Substitutions in a minibinder against elongation factor P

The target was elongation factor P from the Patescibacteria group, possibly a single domain of it: MVSTVDTSDIKKGLCIVFHDAPHVVVEKTFVSPGKGSAFYRTKLKNLKNGSVVEFTFKSGEKLQEADVEIQELQYLYPDGENLNFMNPRTYEQFTLPKDMAGGFFSLMKEGENYQVYLLDNQAIAIRPPLKVFLKVAHAEAGAKGNTVTGATKEVELETGHKVLVPIFIKEGDIVSVNVDSGDYVERVQE

The starting design was a 94-residue minibinder: GEKKIKVDKDIELFVKDDGSLKVKDKGEEVYSGKVDKDGKVHLKFVKESTTLEDFRKISRKIFKKLKKEGLQEEMKLYYRLFQAVKEYLKRRSQ

Structure prediction before any mutation:
């Protein structure tokens, strides 16, 4: 069932059907000019492809609310082109196509919990965290015999993701990685 | 009673009414344990040669089969065992 809301209900986190796809409101600004009608300037993120669009709603317009919820699900395993999750409280299983995880897939670790957007009890997207914490699986030992002063090297994390890190990083270290950029942030004490 | 779930030609899952579970691969027990009424898991056996990767492959098949058959109670029990065996294998590999 799809419900309608009006523009006064717009807030960050509201999910709507926009151009036949679920979108989440990531930003809104109410504008009430001295003359003319009030309006809401929004930024909408398409939950299926991650694109962000700006759109302006006139005050009083009706919007279709998307019946989207977020559940914290445990990532169990990949299987072909799908990722398999389980709700650890209800034991319900969900599948999500790998391409709907986008670049975040390279940072995902089996057994970890992730926030997943659901529409009509189907997983449609992952809500990635800002940072993930991953162990360095492979690193060349170049810190002491290395004459290069550039101070970075490429390492492979436990998920297979490759990232440039400071040369003092070694195998077994835990690092934090910014999910949006895929870049190293800092070494983390365990 | 004991319920036998044939997952595929090699993998079998056994579930008892008392919360005991046993997994066999090609007729050989690979891991087993008991889930009590509080949801606590008491591991009984984990074969020395079972790797984390072997465990993941077997578990994928079991989860798929239990979902396909709609076996919700067995799903709850296996998930509990799965978490305990996964943690055990991770510690053993360190």
């Amino acid at each position: 069932m799809v419900s309608t809301v009006d523009t006064s209900d717009i807030k960050k986190g509201l999910c709507i059907v926009f151009h036949d796809a679920p979108h989440v409101v990531v930003e809104k600004t109410f504008v009430s000019p001295g003359k003319g009608s009030a309006f809401y300037r929004t930024k909408l993120k398409n939950l299926k492809n991650g694109s962000v669009v700006e759109f302006t709603f006139k005050s009083g317009e009706k919007l279709q609310e998307a019946d989207v919820e977020i559940q914290e699900l445990q990532y169990l395993y990949p299987d072909g082109e799908n990722l398999n999750f389980m709700n650890p409280r209800t034991y319900e299983q969900f599948t999500l196509p790998k391409d709907m995880a986008g670049g975040f897939f390279s940072l995902m670790k089996e057994g970890e919990n992730y926030q997943v957007y659901l529409l009509d009890n189907q997983a449609i997207a992952i809500r990635p965290p800002l940072k993930v914490f991953l162990k360095v699986a492979h690193a060349e030992a170049g810190a002491k015999g290395n004459t290069v002063t550039g101070a970075t090297k490429e390492v492979e994390l436990e998920t297979g993701h490759k990232v440039l890190v400071p040369i003092f990083i070694k195998e077994g270290d835990i690092v934090s990685v910014n999910v949006d950029s895929g870049d190293y942030v800092e070494r983390v004490q365990e | 009673g004991e319920k036998k779930i044939k997952v595929d030609k090699d993998i079998e899952l056994f579930v008892k009414d008392d919360g005991s579970l046993k997994v066999k691969d090609k007729g050989e027990e690979v891991y087993s344990g008991k889930v009590d009424k509080d949801g606590k898991v008491h591991l009984k056996f984990v074969k020395e040669s079972t790797t984390l990767e072997d465990f993941r492959k077997i578990s994928r098949k079991i989860f798929k089969k239990l979902k396909k058959e709609g076996l919700q109670e067995e799903m709850k029990l296996y998930y509990r065992l799965f978490q305990a065996v996964k943690e055990y294998l991770k510690r053993r590999s360190q």

None of these binders was made or assayed, so all structures and outcomes are predictions.

The first variant combined Lys67Asn in the binder's first helix with Gln83Arg in its second. Lys67 had grazed target Gln93 and Thr95, and Gln83 had just reached target Gln74. The variant ranked worse, and the starting design remained the baseline. No reliable bound arrangement emerged, and such light original contacts did not explain the loss.

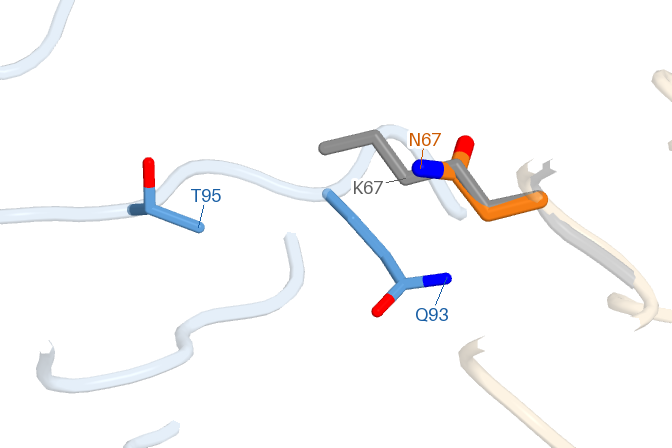
Lys67Asn, overlaid on the baseline pose near target Gln93 and Thr95, with the old side chain gray, the new one orange and target residues blue. Here and below, any dashes link polar atoms that lie close in one sampled model; the discussion ignores those that don't recur across predictions.

Arg60Leu and Phe63Leu both altered the first helix. Arg60 had lain against target Tyr77 and formed a salt bridge with Glu110, while Phe63 had rested on target Leu76 and Tyr77. The pair ranked worse and was dropped. The binder's placement became uncertain, perhaps because leucine could supply neither the charge nor the broad aromatic face.

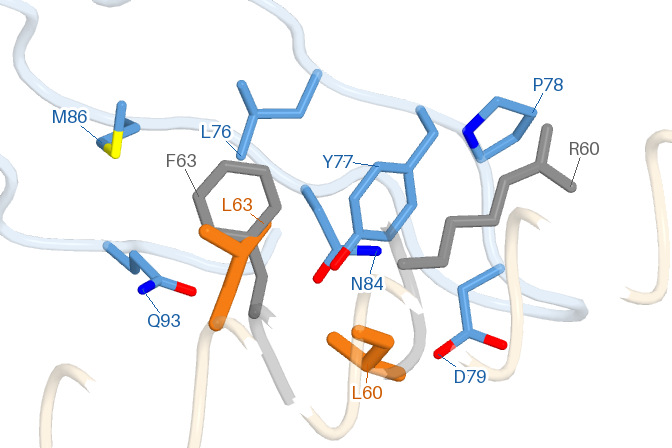
Arg60Leu and Phe63Leu, with target residues including Leu76, Tyr77 and Asp79.

Leu77Val shortened a second-helix side chain that had no persistent contact with the target. The ranking stayed about the same, so the binder kept Leu77. Valine likewise stayed out of the interface, which probably explained the indifference.

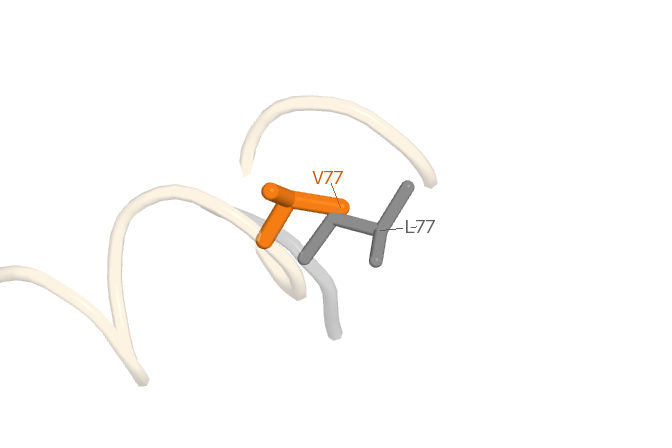
Leu77Val in the binder, with no target residue near enough to show.

Arg60Tyr, Lys67Phe and Tyr79Trp came together. Arg60 had engaged target Tyr77 and Glu110, and Lys67 had brushed target Gln93 and Thr95. Tyr79, on the second helix, had nestled among target Gln74, Leu76, Met86, Pro88 and Tyr91, hydrogen-bonding to Gln74. This variant ranked worse and was set aside. It could not be placed with confidence; removing the salt-bridging charge or crowding the interface with rings might have been responsible.

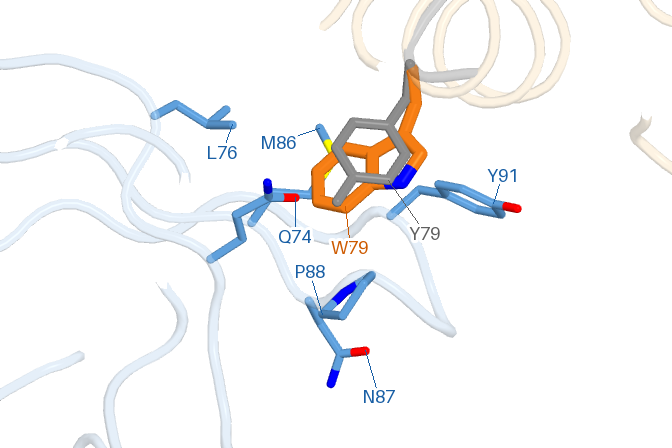
Tyr79Trp, overlaid on the baseline pose among target Gln74, Leu76, Met86, Pro88 and Tyr91.

Tyr79Gln changed only the ring that sat in that largely nonpolar target patch. It ranked worse, and tyrosine stayed. There was no dependable pose to inspect, but since glutamine can still form hydrogen bonds, the missing ring was the likelier cause.

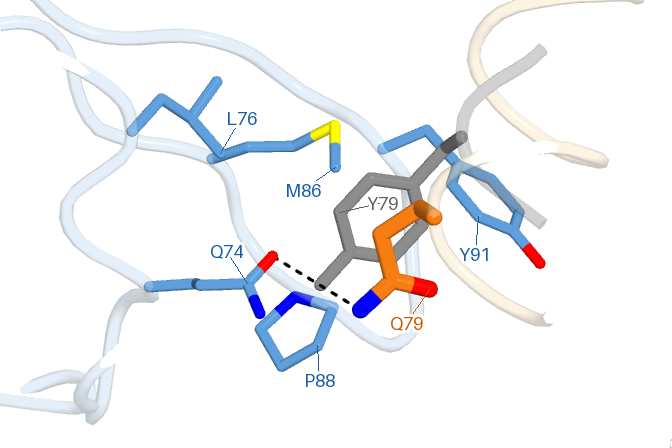
Tyr79Gln with target Gln74, Leu76, Met86, Pro88 and Tyr91.

The next variant carried Leu21Val in the third strand, plus Met75Ile and Phe82Tyr in the second helix. Leu21 had made no regular target contact, Met75 had leaned on target Met86 and Gln93, and Phe82 had only skimmed target Leu76. The combination ranked better and became the baseline. Val21 remained outside the interface, Ile75 kept only the Gln93 contact, and Tyr82 settled more fully against Leu76. That packing may have helped, as might the more rigid, branched isoleucine, but no substitution was tested alone.

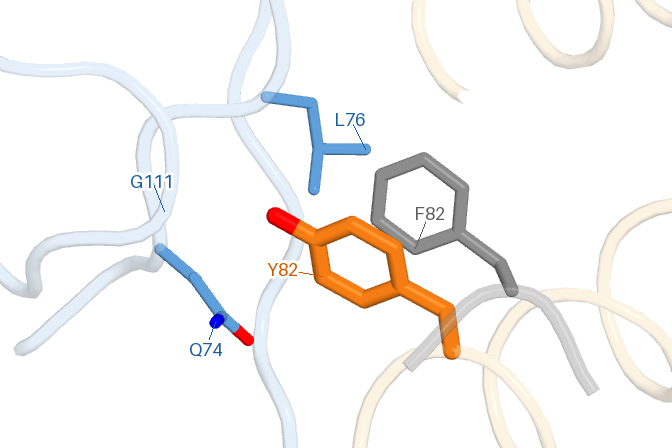
Phe82Tyr beside target Gln74, Leu76 and Gly111.

Tyr79Phe removed the hydroxyl that bonded to target Gln74, while Lys86Leu replaced a second-helix lysine lying against target Gly111. This pair ranked better, and both were carried forward. Phe79 preserved the ring's packing, Leu86 still covered Gly111, and binder Tyr82 gained a hydrogen bond to the Gly111 backbone. A glycine leaves its backbone exposed, and leucine plausibly suited that surface better than a flexible, charged lysine, though the two substitutions' effects were not separated.

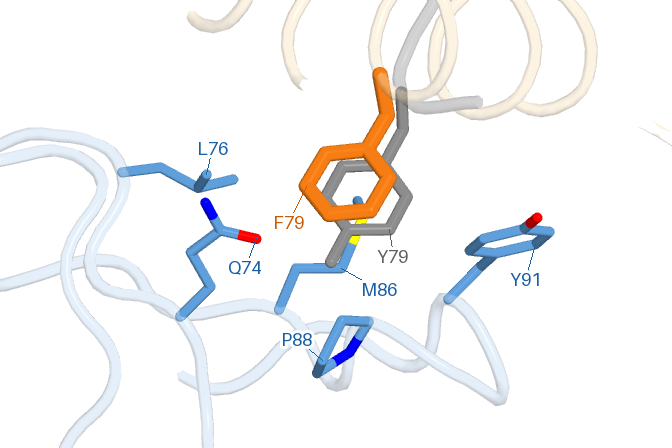
Tyr79Phe among target Gln74, Leu76, Met86, Pro88 and Tyr91.

Ile75Leu and Leu86Phe exchanged the hydrophobic residues resting on target Gln93 and Gly111, respectively. The variant ranked about level with the baseline, and neither was adopted. Leu75 only grazed target Met86 and Gln93, while Phe86 stayed on Gly111. Binder Gln83 traded a hydrogen bond with target Gln74 for one with the Pro88 backbone, and binder Lys76 came off target Tyr91. These rearrangements apparently had little net effect.

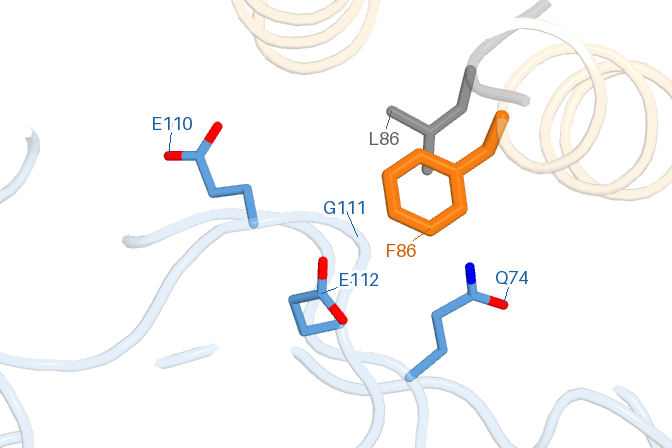
Leu86Phe near target Gln74, Glu110, Gly111 and Glu112.

Arg56Leu replaced a first-helix arginine that had lain along target Glu110 and hydrogen-bonded to its backbone. On its own it ranked better, giving a new baseline. Leu56 still packed against Glu110, although the arginine's hydrogen bond was gone, as was the one from binder Tyr82 to target Gly111. Leucine favors helices and has less flexibility and hydration to give up on binding, so it may have made the contact more cheaply. Binder Arg60 still supplied a countercharge for the glutamate.

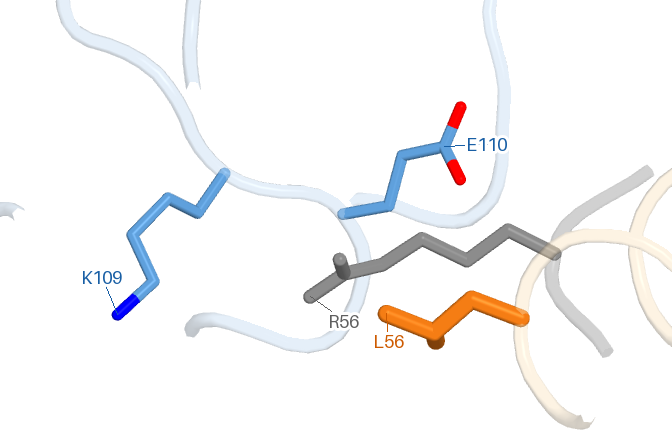
Arg56Leu next to target Lys109 and Glu110.

Phe79Trp, Arg80Trp and Leu86His all lay in the second helix. Phe79 had filled the patch around target Leu76 and Met86, Arg80 had packed against and hydrogen-bonded to target Tyr91, and Leu86 had covered target Gly111. The result ranked far worse and was discarded. Trp80 kept both interactions with Tyr91, but Trp79 lost Leu76 while bonding to target Gln74, and His86 scarcely reached target Glu110 and Gly111. Binder Tyr82 also left Leu76, and binder Gln72 and Ile75 left target Gln93. An oversized ring at 79 may have displaced the helix, which a new hydrogen bond from binder Lys67 to target Thr95 evidently could not offset.

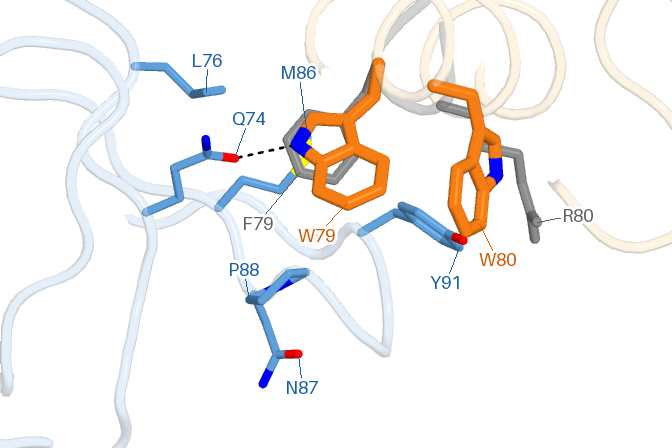
Phe79Trp and Arg80Trp with target Gln74, Leu76, Met86, Pro88 and Tyr91.

Lys4Glu in the first strand and Glu74Leu in the second helix changed binder residues with no lasting target contact. The ranking was essentially unchanged, and the baseline stood. Neither new side chain engaged the target, so charge at these sites seemed to matter little.

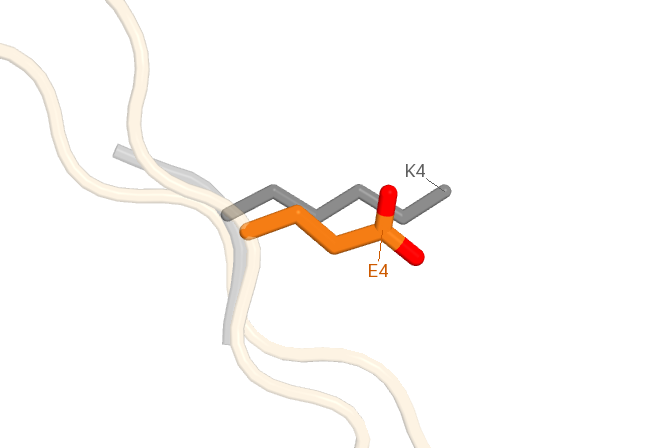
Lys4Glu, with no target residue close enough to draw.

Lys67Gln and Tyr82His altered one residue in each helix. In the baseline, Lys67 hydrogen-bonded to target Asn84 and Tyr82 rested on target Leu76. The variant ranked worse and was not kept. Gln67 bonded to target Tyr77 instead, His82 exchanged the Leu76 packing for a hydrogen bond to target Gln74, and binder Leu56 slipped off target Glu110. The new polar contacts probably did not repay the lost packing, though either substitution could have been at fault.

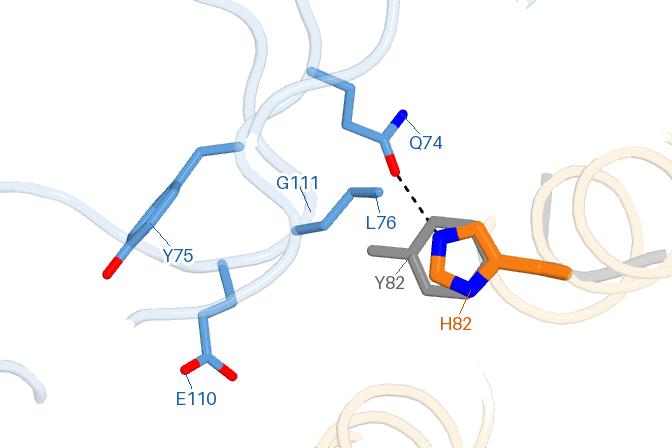
Tyr82His with target Gln74, Tyr75, Leu76, Glu110 and Gly111.

His42Lys and Lys44Glu sat in the binder's fifth strand, where neither original residue had a steady target partner. They ranked on a par with the baseline and were left out. The replacements found no partner either, consistent with this strand lying outside the interface.

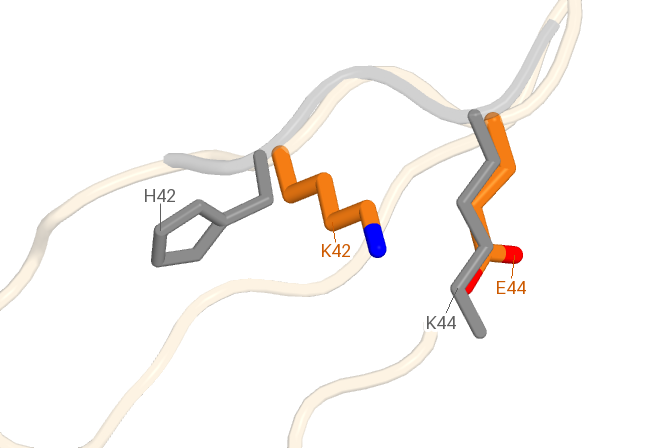
His42Lys and Lys44Glu, with no target residue within drawing range.

Phe79Ile and Arg80Leu replaced the ring spanning the target's Leu76 patch and the arginine bonded to target Tyr91. This variant ranked far worse, leaving the baseline in place. Ile79 reached only target Met86 and Tyr91, giving up Gln74, Leu76 and Pro88. Leu80 touched Tyr91 without a hydrogen bond, and binder Ile75 lost target Gln93. Hydrophobicity alone seemed insufficient here: the ring's reach, the arginine's bond or both probably mattered.

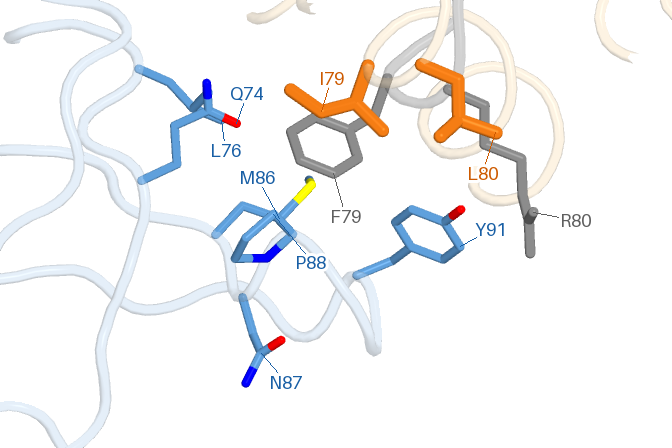
Phe79Ile and Arg80Leu with target Gln74, Leu76, Met86, Pro88 and Tyr91.

Glu48Lys, at a binder loop position with no stable target contact, was paired with Leu86Phe over target Gly111. The ranking hardly moved, and neither was retained. Lys48 stayed clear of the target, Phe86 maintained the Gly111 contact, and binder Gln83 again lost its bond to target Gln74. Position 86 appeared to accept either nonpolar side chain.

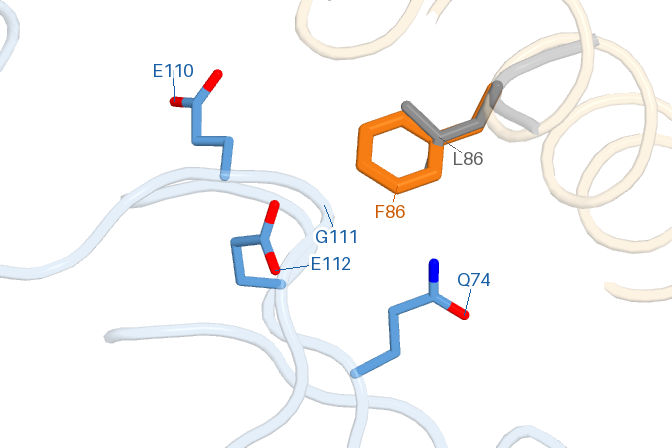
Leu86Phe beside target Gln74, Glu110, Gly111 and Glu112.

Phe63Met replaced the ring on target Leu76 and Tyr77, while Phe79Tyr returned a hydroxyl to the ring beside target Gln74. Together they ranked about the same as the baseline, so both phenylalanines stayed. Met63 held the same partners, and Tyr79 regained its Gln74 hydrogen bond with its packing intact. Binder Gln83 lost its own bond to Gln74, and binder Leu56 left target Glu110. Unless opposing effects cancelled, the hydroxyl mattered little, which hinted that Lys86Leu had contributed to the earlier gain.

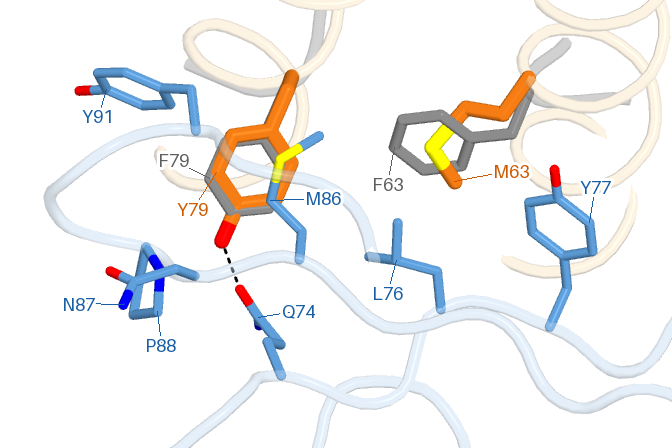
Phe63Met and Phe79Tyr with target residues including Gln74, Leu76, Tyr77 and Tyr91.

Ile62Val in the first helix accompanied Gln72Asp and Leu77Asn in the second. Of these binder residues, only Gln72 had a consistent target contact, a hydrogen bond to Gln93. The variant ranked roughly even and was not taken forward. None of the replacements engaged the target, suggesting that this bond was dispensable.

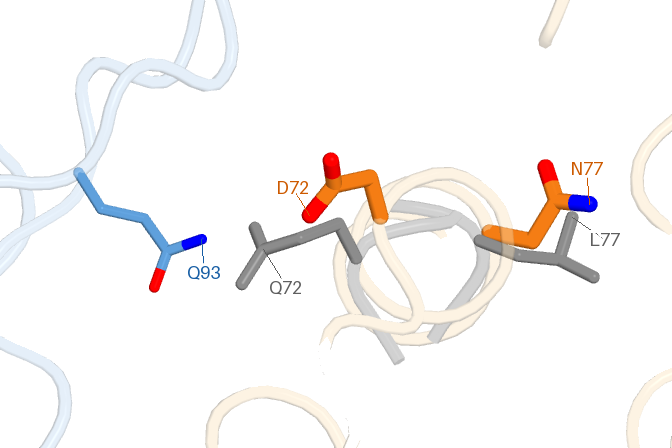
Gln72Asp and Leu77Asn in the binder, with target Gln93.

The best design overall was the baseline established by Arg56Leu, which also carried Leu21Val, Met75Ile, Tyr79Phe, Phe82Tyr and Lys86Leu. It ranked far better than the start, and its interface was predicted with confidence.

Its sequence was: GEKKIKVDKDIELFVKDDGSVKVKDKGEEVYSGKVDKDGKVHLKFVKESTTLEDFLKISRKIFKKLKKEGLQEEIKLYFRLYQAVLEYLKRRSQ

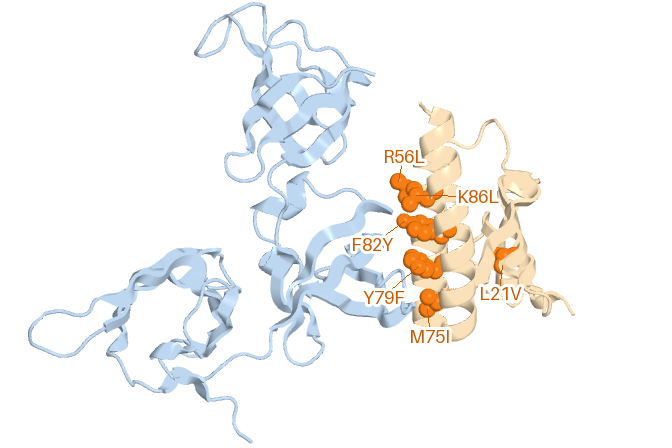
The whole final complex, with the target pale blue, the binder pale orange and side chains that differ from the start as orange spheres.

Against this target, the predictions favored two helices laying nonpolar side chains across the strands around target Leu76, Tyr77, Met86 and Tyr91. Binder position 79 was central and preferred phenylalanine or tyrosine. Around it, the favored binder residues were tyrosine at 82 against target Leu76, phenylalanine or perhaps methionine at 63 against target Leu76 and Tyr77, and isoleucine or leucine at 75 near target Gln93. Over the target's Glu110 and Gly111 loop, they were leucine at 56 and leucine or phenylalanine at 86.

The best design also kept binder Arg60 paired with target Glu110, binder Lys90 with target Glu112, binder Arg80 with target Tyr91 and binder Lys67 with target Asn84, although none of these contacts was tested in isolation. The predictions disfavored glutamine at 79, along with combinations that put isoleucine or tryptophan there, placed histidine at 82 or 86, or removed the basic residues at 60, 67 or 80. Variants confined to positions outside the interface made little predicted difference.